Side-chain replacements in a minibinder against a bacterial acylneuraminate cytidylyltransferase

The starting design is a 63-residue helical minibinder that lies against a bacterial acylneuraminate cytidylyltransferase, mainly through its first helix. All structures are computed, and each reported effect rests on a prediction rather than a measurement.

Target sequence: MKTPVKAFVQARMSSSRYPGKVLAPFRGEPVIVHVVRAIECVLPSSDIVVTTSGEKSDDPLAEYLDSLGISIYRGPLANVMKRFSSCLEQHPCDWILRISGDSPLLCQDLIRLVVRQAEWFNGDLVTTIFPRTFPQGQNAELIKAGTLRSLSLMDLTPEDQEHVTPYFYRHPERFSITNVESGDRRLAGCSLAVDTVEDLQRLEGLSSEDLRRFMPPIFAAEVTP

Starting design: MSEEERKDRLRKWYGSVIEIYRERRSQFTDEEYEEEMRRLEERYEERGMSAESFRELREEYGR

The predicted pose of the binder on its target:
Amino acid sequence: MKTPVKAFVQARMSSSRYPGKVLAPFRGEPVIVHVVRAIECVLPSSDIVVTTSGEKSDDPLAEYLDSLGISIYRGPLANVMKRFSSCLEQHPCDWILRISGDSPLLCQDLIRLVVRQAEWFNGDLVTTIFPRTFPQGQNAELIKAGTLRSLSLMDLTPEDQEHVTPYFYRHPERFSITNVESGDRRLAGCSLAVDTVEDLQRLEGLSSEDLRRFMPPIFAAEVTP
Amino acid sequence: MSEEERKDRLRKWYGSVIEIYRERRSQFTDEEYEEEMRRLEERYEERGMSAESFRELREEYGR
Repeated sequence: MKTPVKAFVQARMSSSRYPGKVLAPFRGEPVIVHVVRAIECVLPSSDIVVTTSGEKSDDPLAEYLDSLGISIYRGPLANVMKRFSSCLEQHPCDWILRISGDSPLLCQDLIRLVVRQAEWFNGDLVTTIFPRTFPQGQNAELIKAGTLRSLSLMDLTPEDQEHVTPYFYRHPERFSITNVESGDRRLAGCSLAVDTVEDLQRLEGLSSEDLRRFMPPIFAAEVTP
Repeated sequence: MSEEERKDRLRKWYGSVIEIYRERRSQFTDEEYEEEMRRLEERYEERGMSAESFRELREEYGR
């Protein structure tokens, strides 16, 4: 039986600027655990899959997640589009919520608003980055499964294969795309994502008041055509 | 998209926001909560929606 939405959290140990960052401790738990916990506020654990590579370098990630009972799918390292389409075959759903594993401060209310679009939106993509009006690290892309499957069969560039969604943003006239906006475009200049050790240290130092400034109440969020 | 479809999508979007406020109700005093609802209604009406339909959303999603 297919469910309306499943989250595919993409994560890998390889990173040029911060090897192993998704397992780096943040406030006592690995970065990836914070991401999964935020999504669990919205979706059942059985509808969350962490997608990673089959490469030996990702064995520590896969073994750790398995020890926590978190669902894992392993596929190609670089061709993330193929990894997602193959994951979809094993974990069928109507909508794929694509989330990056490097966002330990992912906002559950934003995820809820995005996921609920699956109940009535009859298009191809709900996104938070076209244009970006939330901080980096709050990316959420809800992709119609049938559309992703069709794209995966196309002769895509390596960039499209690696990043999954650039084809939508280069050819927006070919799709029905809805954006969710923060209500304050200045937030797009901020980052709550982890790309370097310095990023993680900076995020550790944020107070509750700092976080409220970077992620004001989701109440101001708007959906656009 | 028809005007009817646009209004239906907006009702569902704002209904979802109201549900989040309802789930967080204990975090607000009555005064704070009603101020948030007033701000939300202003945005809703700026999108061309009626005050009456906002009251309907509050009854449906805010309970």

On the first helix, W13 nestles among target L113, Q117, V180 and A221 to V223, while I20 and Y21 meet target I218 and F219, respectively. Binder E19, E23 and R24 form salt bridges with target R116, R112 and D109, in that order. From the second helix, R43 and R47 pair with target E222.

The first mutant carries K12E, a charge reversal at a lysine that leans on target W120. The replacement is predicted to leave a weaker binder. The glutamate still touches W120, but an anion is probably a poorer partner for the electron-rich ring. The starting sequence remains the working design.

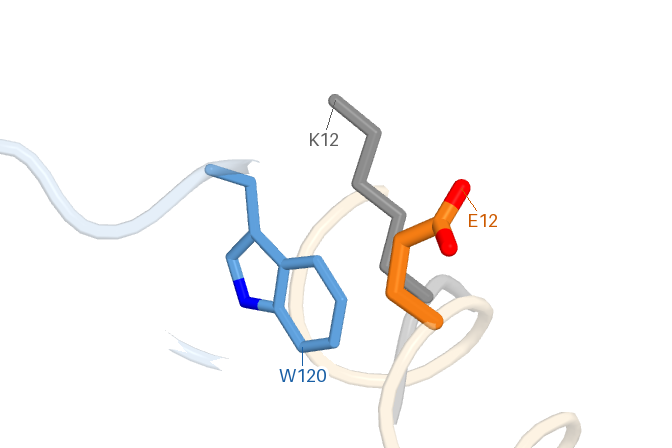
K12E is shown beside target W120, with the old side chain in gray, the new one in orange and target residues in blue. The close-ups each come from a single predicted structure, whose polar contacts are dashed; the text goes by what most predictions agree on, which may be fewer bonds.

Y21D replaces a tyrosine that rests against target F219. With Y21D, the modelled hold on the target loosens. The aspartate still reaches F219, while binder S16 loses its backbone hydrogen bond to target R116. A small charged group is likely a poor substitute for a ring beside phenylalanine, and the tyrosine stays.

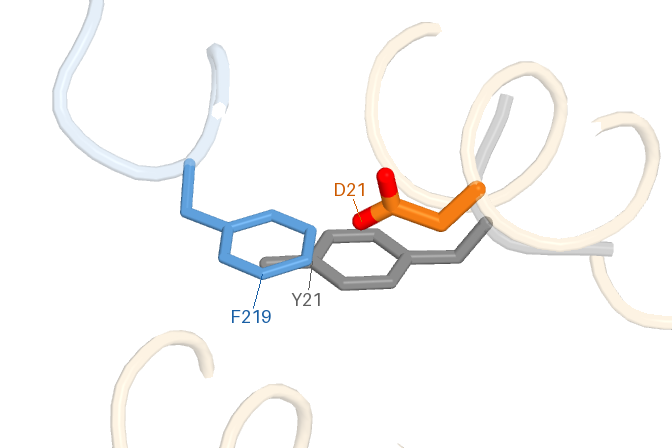
Y21D is shown with target F219.

R24K exchanges one cation for another at the salt bridge to target D109. With R24K in place, the binder is predicted to outbind the working design. The lysine keeps the bridge and lies against target D109 and I218, although it comes near the like-charged target R112, which loses its pairing with binder E23. These mixed changes do not clearly explain the gain. R24K is carried forward.

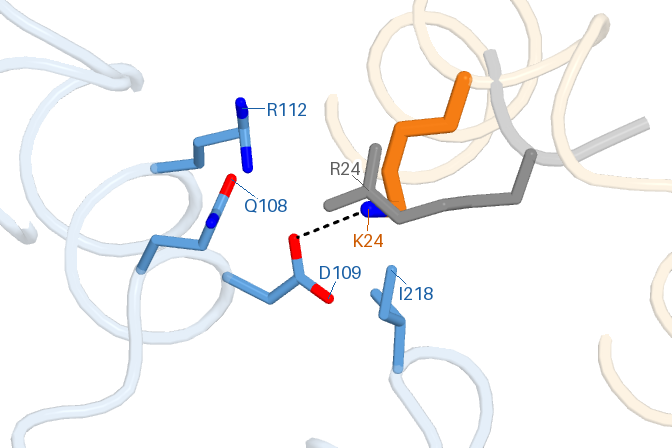
R24K is shown with target Q108, D109, R112 and I218.

S16E lengthens and charges a serine that touches target R116. Introduced into the working design, it severely impairs predicted binding. The mutant cannot be placed reliably on the target, so its contacts are unknown. The position may have too little room for glutamate, despite the attractive charge nearby, and the serine is retained.

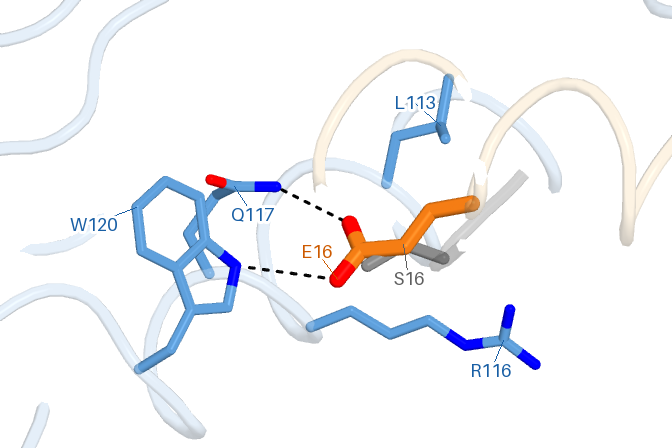
S16E is shown with target L113, R116, Q117 and W120.

E19Y removes a glutamate that pairs with target R116 and sits near the like-charged target E119. After E19Y, the binder is expected to bind much more loosely, and again no dependable binding mode emerges. The salt bridge, which tyrosine cannot form, is probably worth more than any relief from repulsion. The replacement is dropped.

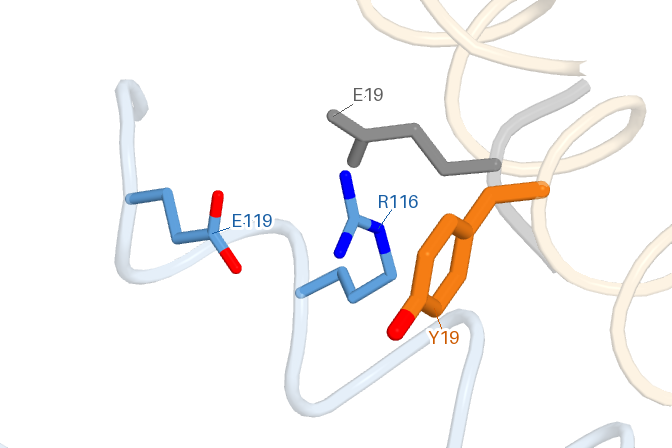
E19Y is shown with target R116 and E119.

E36M, on the second helix, alters a glutamate that contacts target F219. It leaves a far weaker binder by prediction. The methionine finds no consistent partner, and the binder shifts, with W13 slipping off target E222 and V223. That displacement may account for the loss, although the contacts do not show why methionine causes it. E36 is kept.

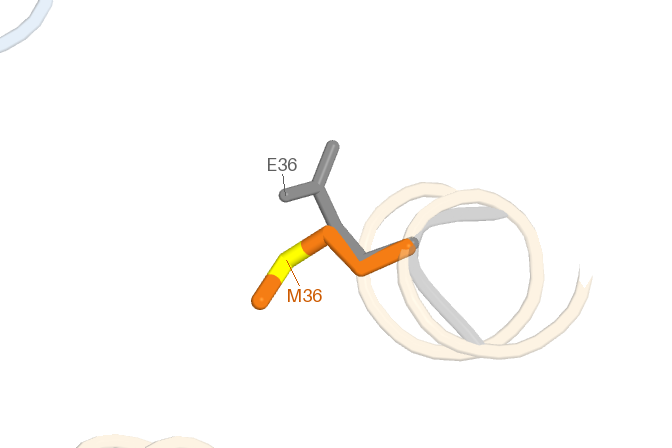
E36M is shown with the old binder laid onto the new pose and no target residue close enough to draw.

Q27W places a large aromatic residue at the end of the first helix, where the glutamine has no lasting contact with the target. With Q27W, the computed hold tightens greatly. The tryptophan settles against target R212, M215 and P216. The binder also repositions, so that Y14 hydrogen-bonds to target E222, S16 hydrogen-bonds to target R116 and V17 meets target L113. The indole probably supplies a second anchor, well separated from W13, by covering a largely nonpolar patch. The working design now carries R24K and Q27W.

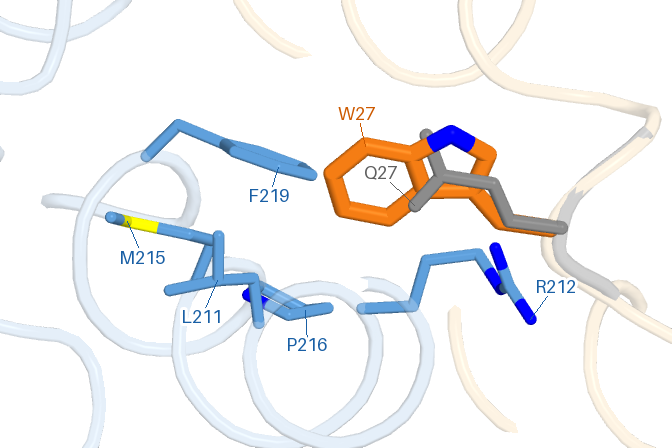
Q27W is shown with target L211, R212, M215, P216 and F219, the old binder being laid onto the new pose.

I20L changes the branching of a side chain lodged among target D109, L113 and F219. With I20L in place, the binder is predicted to fall far short of the working design. Leucine keeps D109 and F219 but loses L113, as does binder V17, and the hydrogen bond from binder S16 to target R116 disappears. Shape seems to matter here as well as hydrophobicity, and the isoleucine stays.

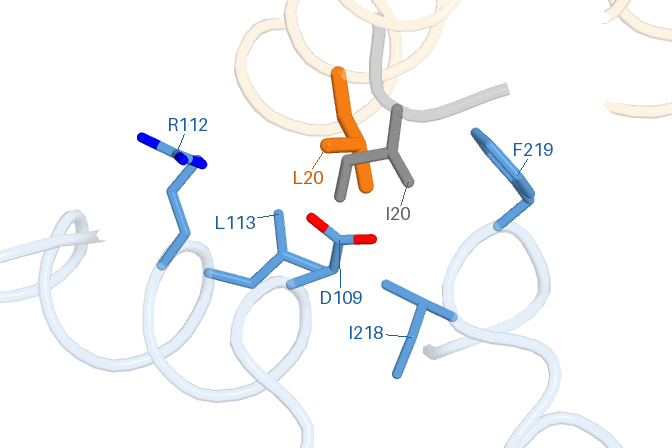
I20L is shown with target D109, R112, L113, I218 and F219.

W13F shrinks the ring that contacts target L113, Q117, V180 and A221 to V223 and hydrogen-bonds to the A221 backbone. The change sharply reduces predicted binding. Phenylalanine touches target L113, V180, F219 and A220 but gives up the rest, and binder Y14 lets go of target E222. The site likely needs both the breadth of the indole and its NH donor, so W13 is retained.

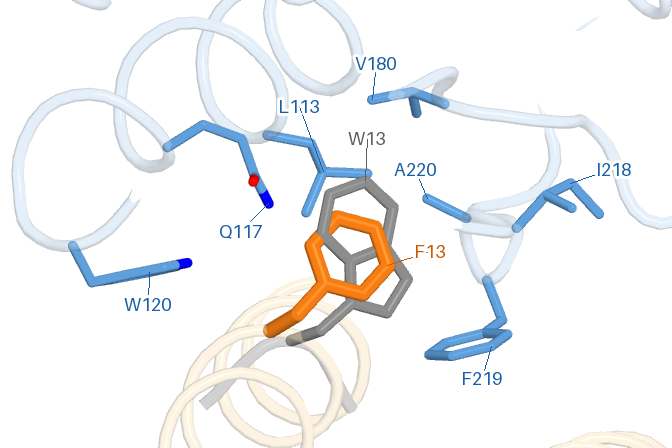
W13F is shown with target L113, Q117, W120, V180, I218, F219 and A220.

K24R restores the original arginine where lysine now pairs with target D109 and lies along target F219. After K24R, the binder is expected to bind about as before. Arginine makes the same contacts, and binder W27 additionally reaches F219. The earlier advantage of lysine thus seems to depend on context, with either cation serving once W27 is present. The working design keeps lysine.

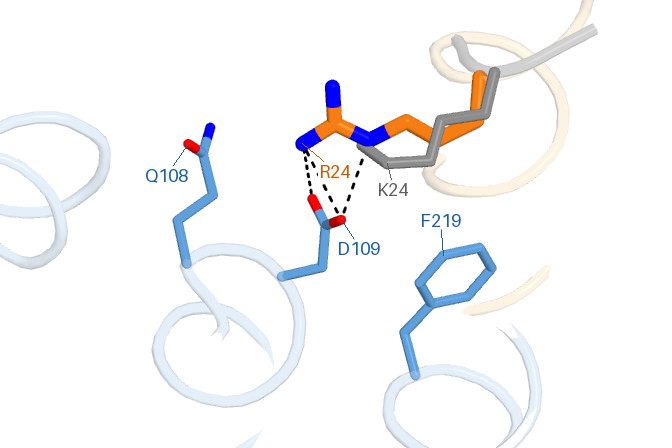
K24R is shown with target Q108, D109 and F219.

K24A cuts the same lysine back to a methyl group, away from target D109 and F219. It leaves a much weaker predicted binder, whose position on the target is uncertain. Alanine offers neither a charge nor a long aliphatic stem, and this mutant alone cannot tell which matters more. It is not adopted.

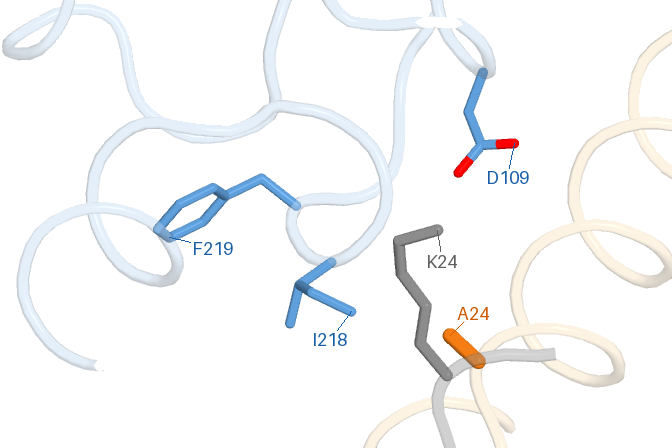
K24A is shown with target D109, I218 and F219.

F28Q makes a polar residue of the loop phenylalanine that sits on target P216. With F28Q, the modelled hold loosens considerably. The glutamine only grazes target F219, and the binder moves, separating V17 from target L113 and I20 from F219. Aromatic rings stack well on proline, and this contact may help fix the binder in position. F28 stays.

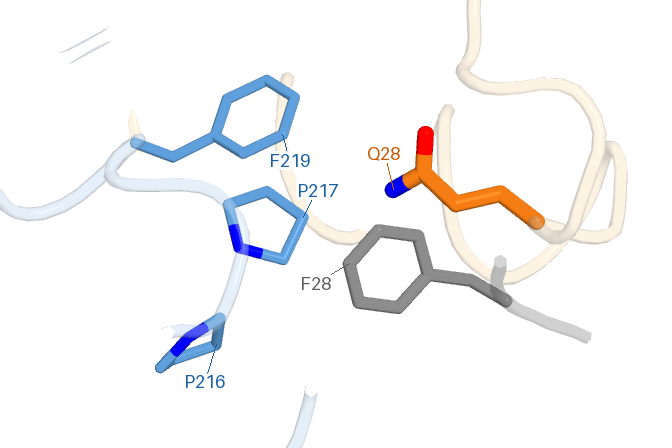
F28Q is shown with target P216, P217 and F219.

E23G deletes a side chain that lies near target D109 and, in the working design, again pairs with target R112. With E23G in place, the binder is predicted to underperform the working design by a wide margin. Glycine makes no persistent contact, and binder W27 and F28 both leave target P216. Besides removing the salt bridge, glycine may destabilize the helix that presents these rings. The glutamate is kept.

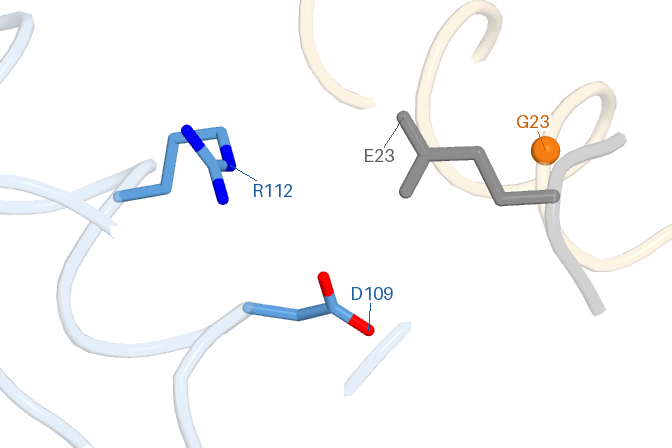
E23G is shown with target D109 and R112.

E19W puts tryptophan in place of the glutamate paired with target R116. In the working design, this change strongly impairs computed binding. The indole lies against target R112 instead, and binder E23 loses its salt bridge to that arginine. As with tyrosine, a ring apparently cannot make up for the missing carboxylate, and E19 remains.

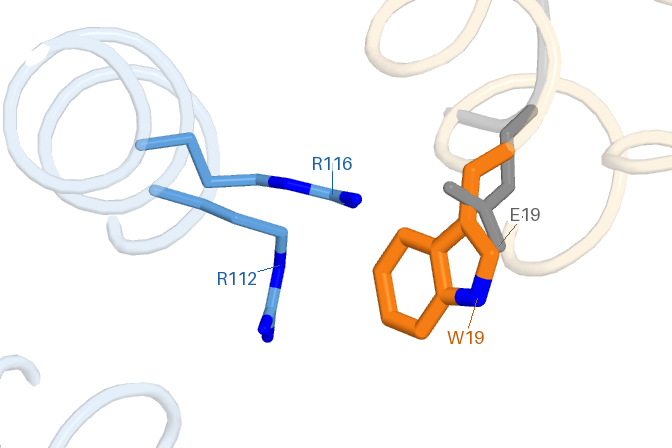
E19W is shown with target R112 and R116.

F28L substitutes an aliphatic side chain for the ring on target P216. After F28L, the binder is expected to bind far more loosely. Leucine has no stable partner, and the binder shifts enough that W13 loses target E222 and its hydrogen bond to target A221. Taken with the glutamine mutant, this suggests a need for the size or flat face of phenylalanine, beyond nonpolar character alone. The replacement is discarded.

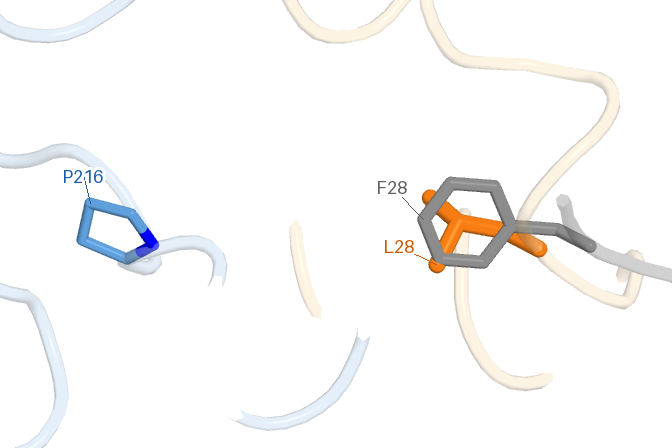
F28L is shown with target P216.

K24N puts a short, neutral amide in place of the lysine that contacts target D109 and F219. It leaves a far weaker binder in the prediction. Asparagine still touches F219 and hydrogen-bonds to D109, but the salt bridge is gone. Since lysine and arginine both serve while alanine and asparagine do not, a long, positively charged side chain is the likely requirement. Lysine is retained.

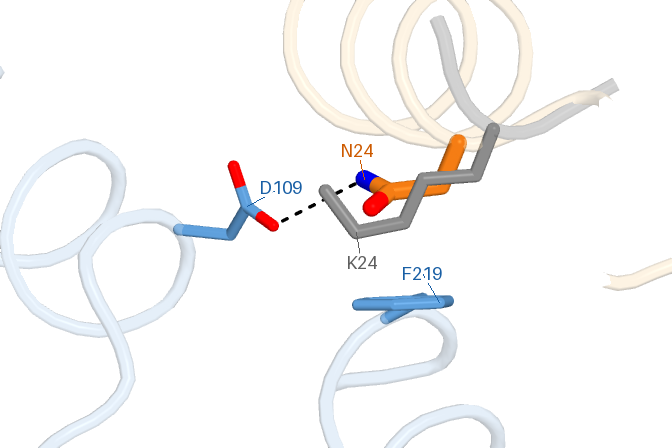
K24N is shown with target D109 and F219.

The best design overall carries R24K and Q27W and is predicted to bind far more strongly than the starting design, with a confidently modelled interface.

Final design: MSEEERKDRLRKWYGSVIEIYREKRSWFTDEEYEEEMRRLEERYEERGMSAESFRELREEYGR

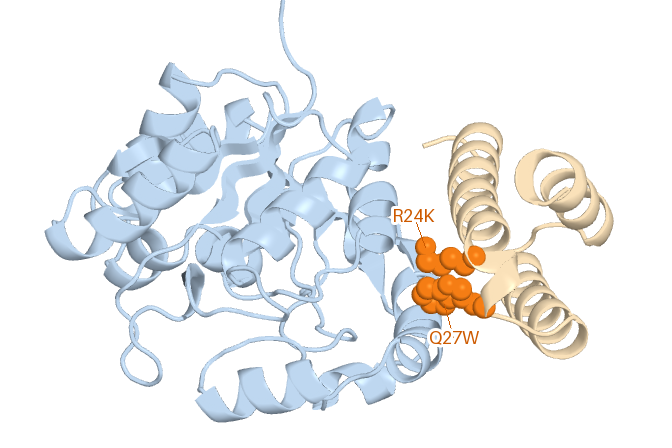
The final complex is shown with the target in pale blue, the binder in pale orange and the side chains that differ from the start as orange spheres.

Against this target, the predictions favor a helix anchored by a tryptophan toward each end. Binder W13 fills the site between target L113 and the A221 to V223 segment, while W27 covers target R212, M215 and P216, supported by phenylalanine at binder position 28. Between the anchors, isoleucine at 20 and tyrosine at 21 suit the surface around target L113 and F219. The charged target helix favors complementary partners: glutamates at binder positions 19 and 23 for R116 and R112, and lysine or arginine at 24 for D109. Binder R43 and R47 pair with target E222, but their importance is untested.

The predictions argue against smaller or differently branched side chains at the nonpolar contacts, aromatics at binder position 19, glycine at 23 and short neutral residues at 24. They also disfavor acids at 12, 16 and 21, and methionine at 36.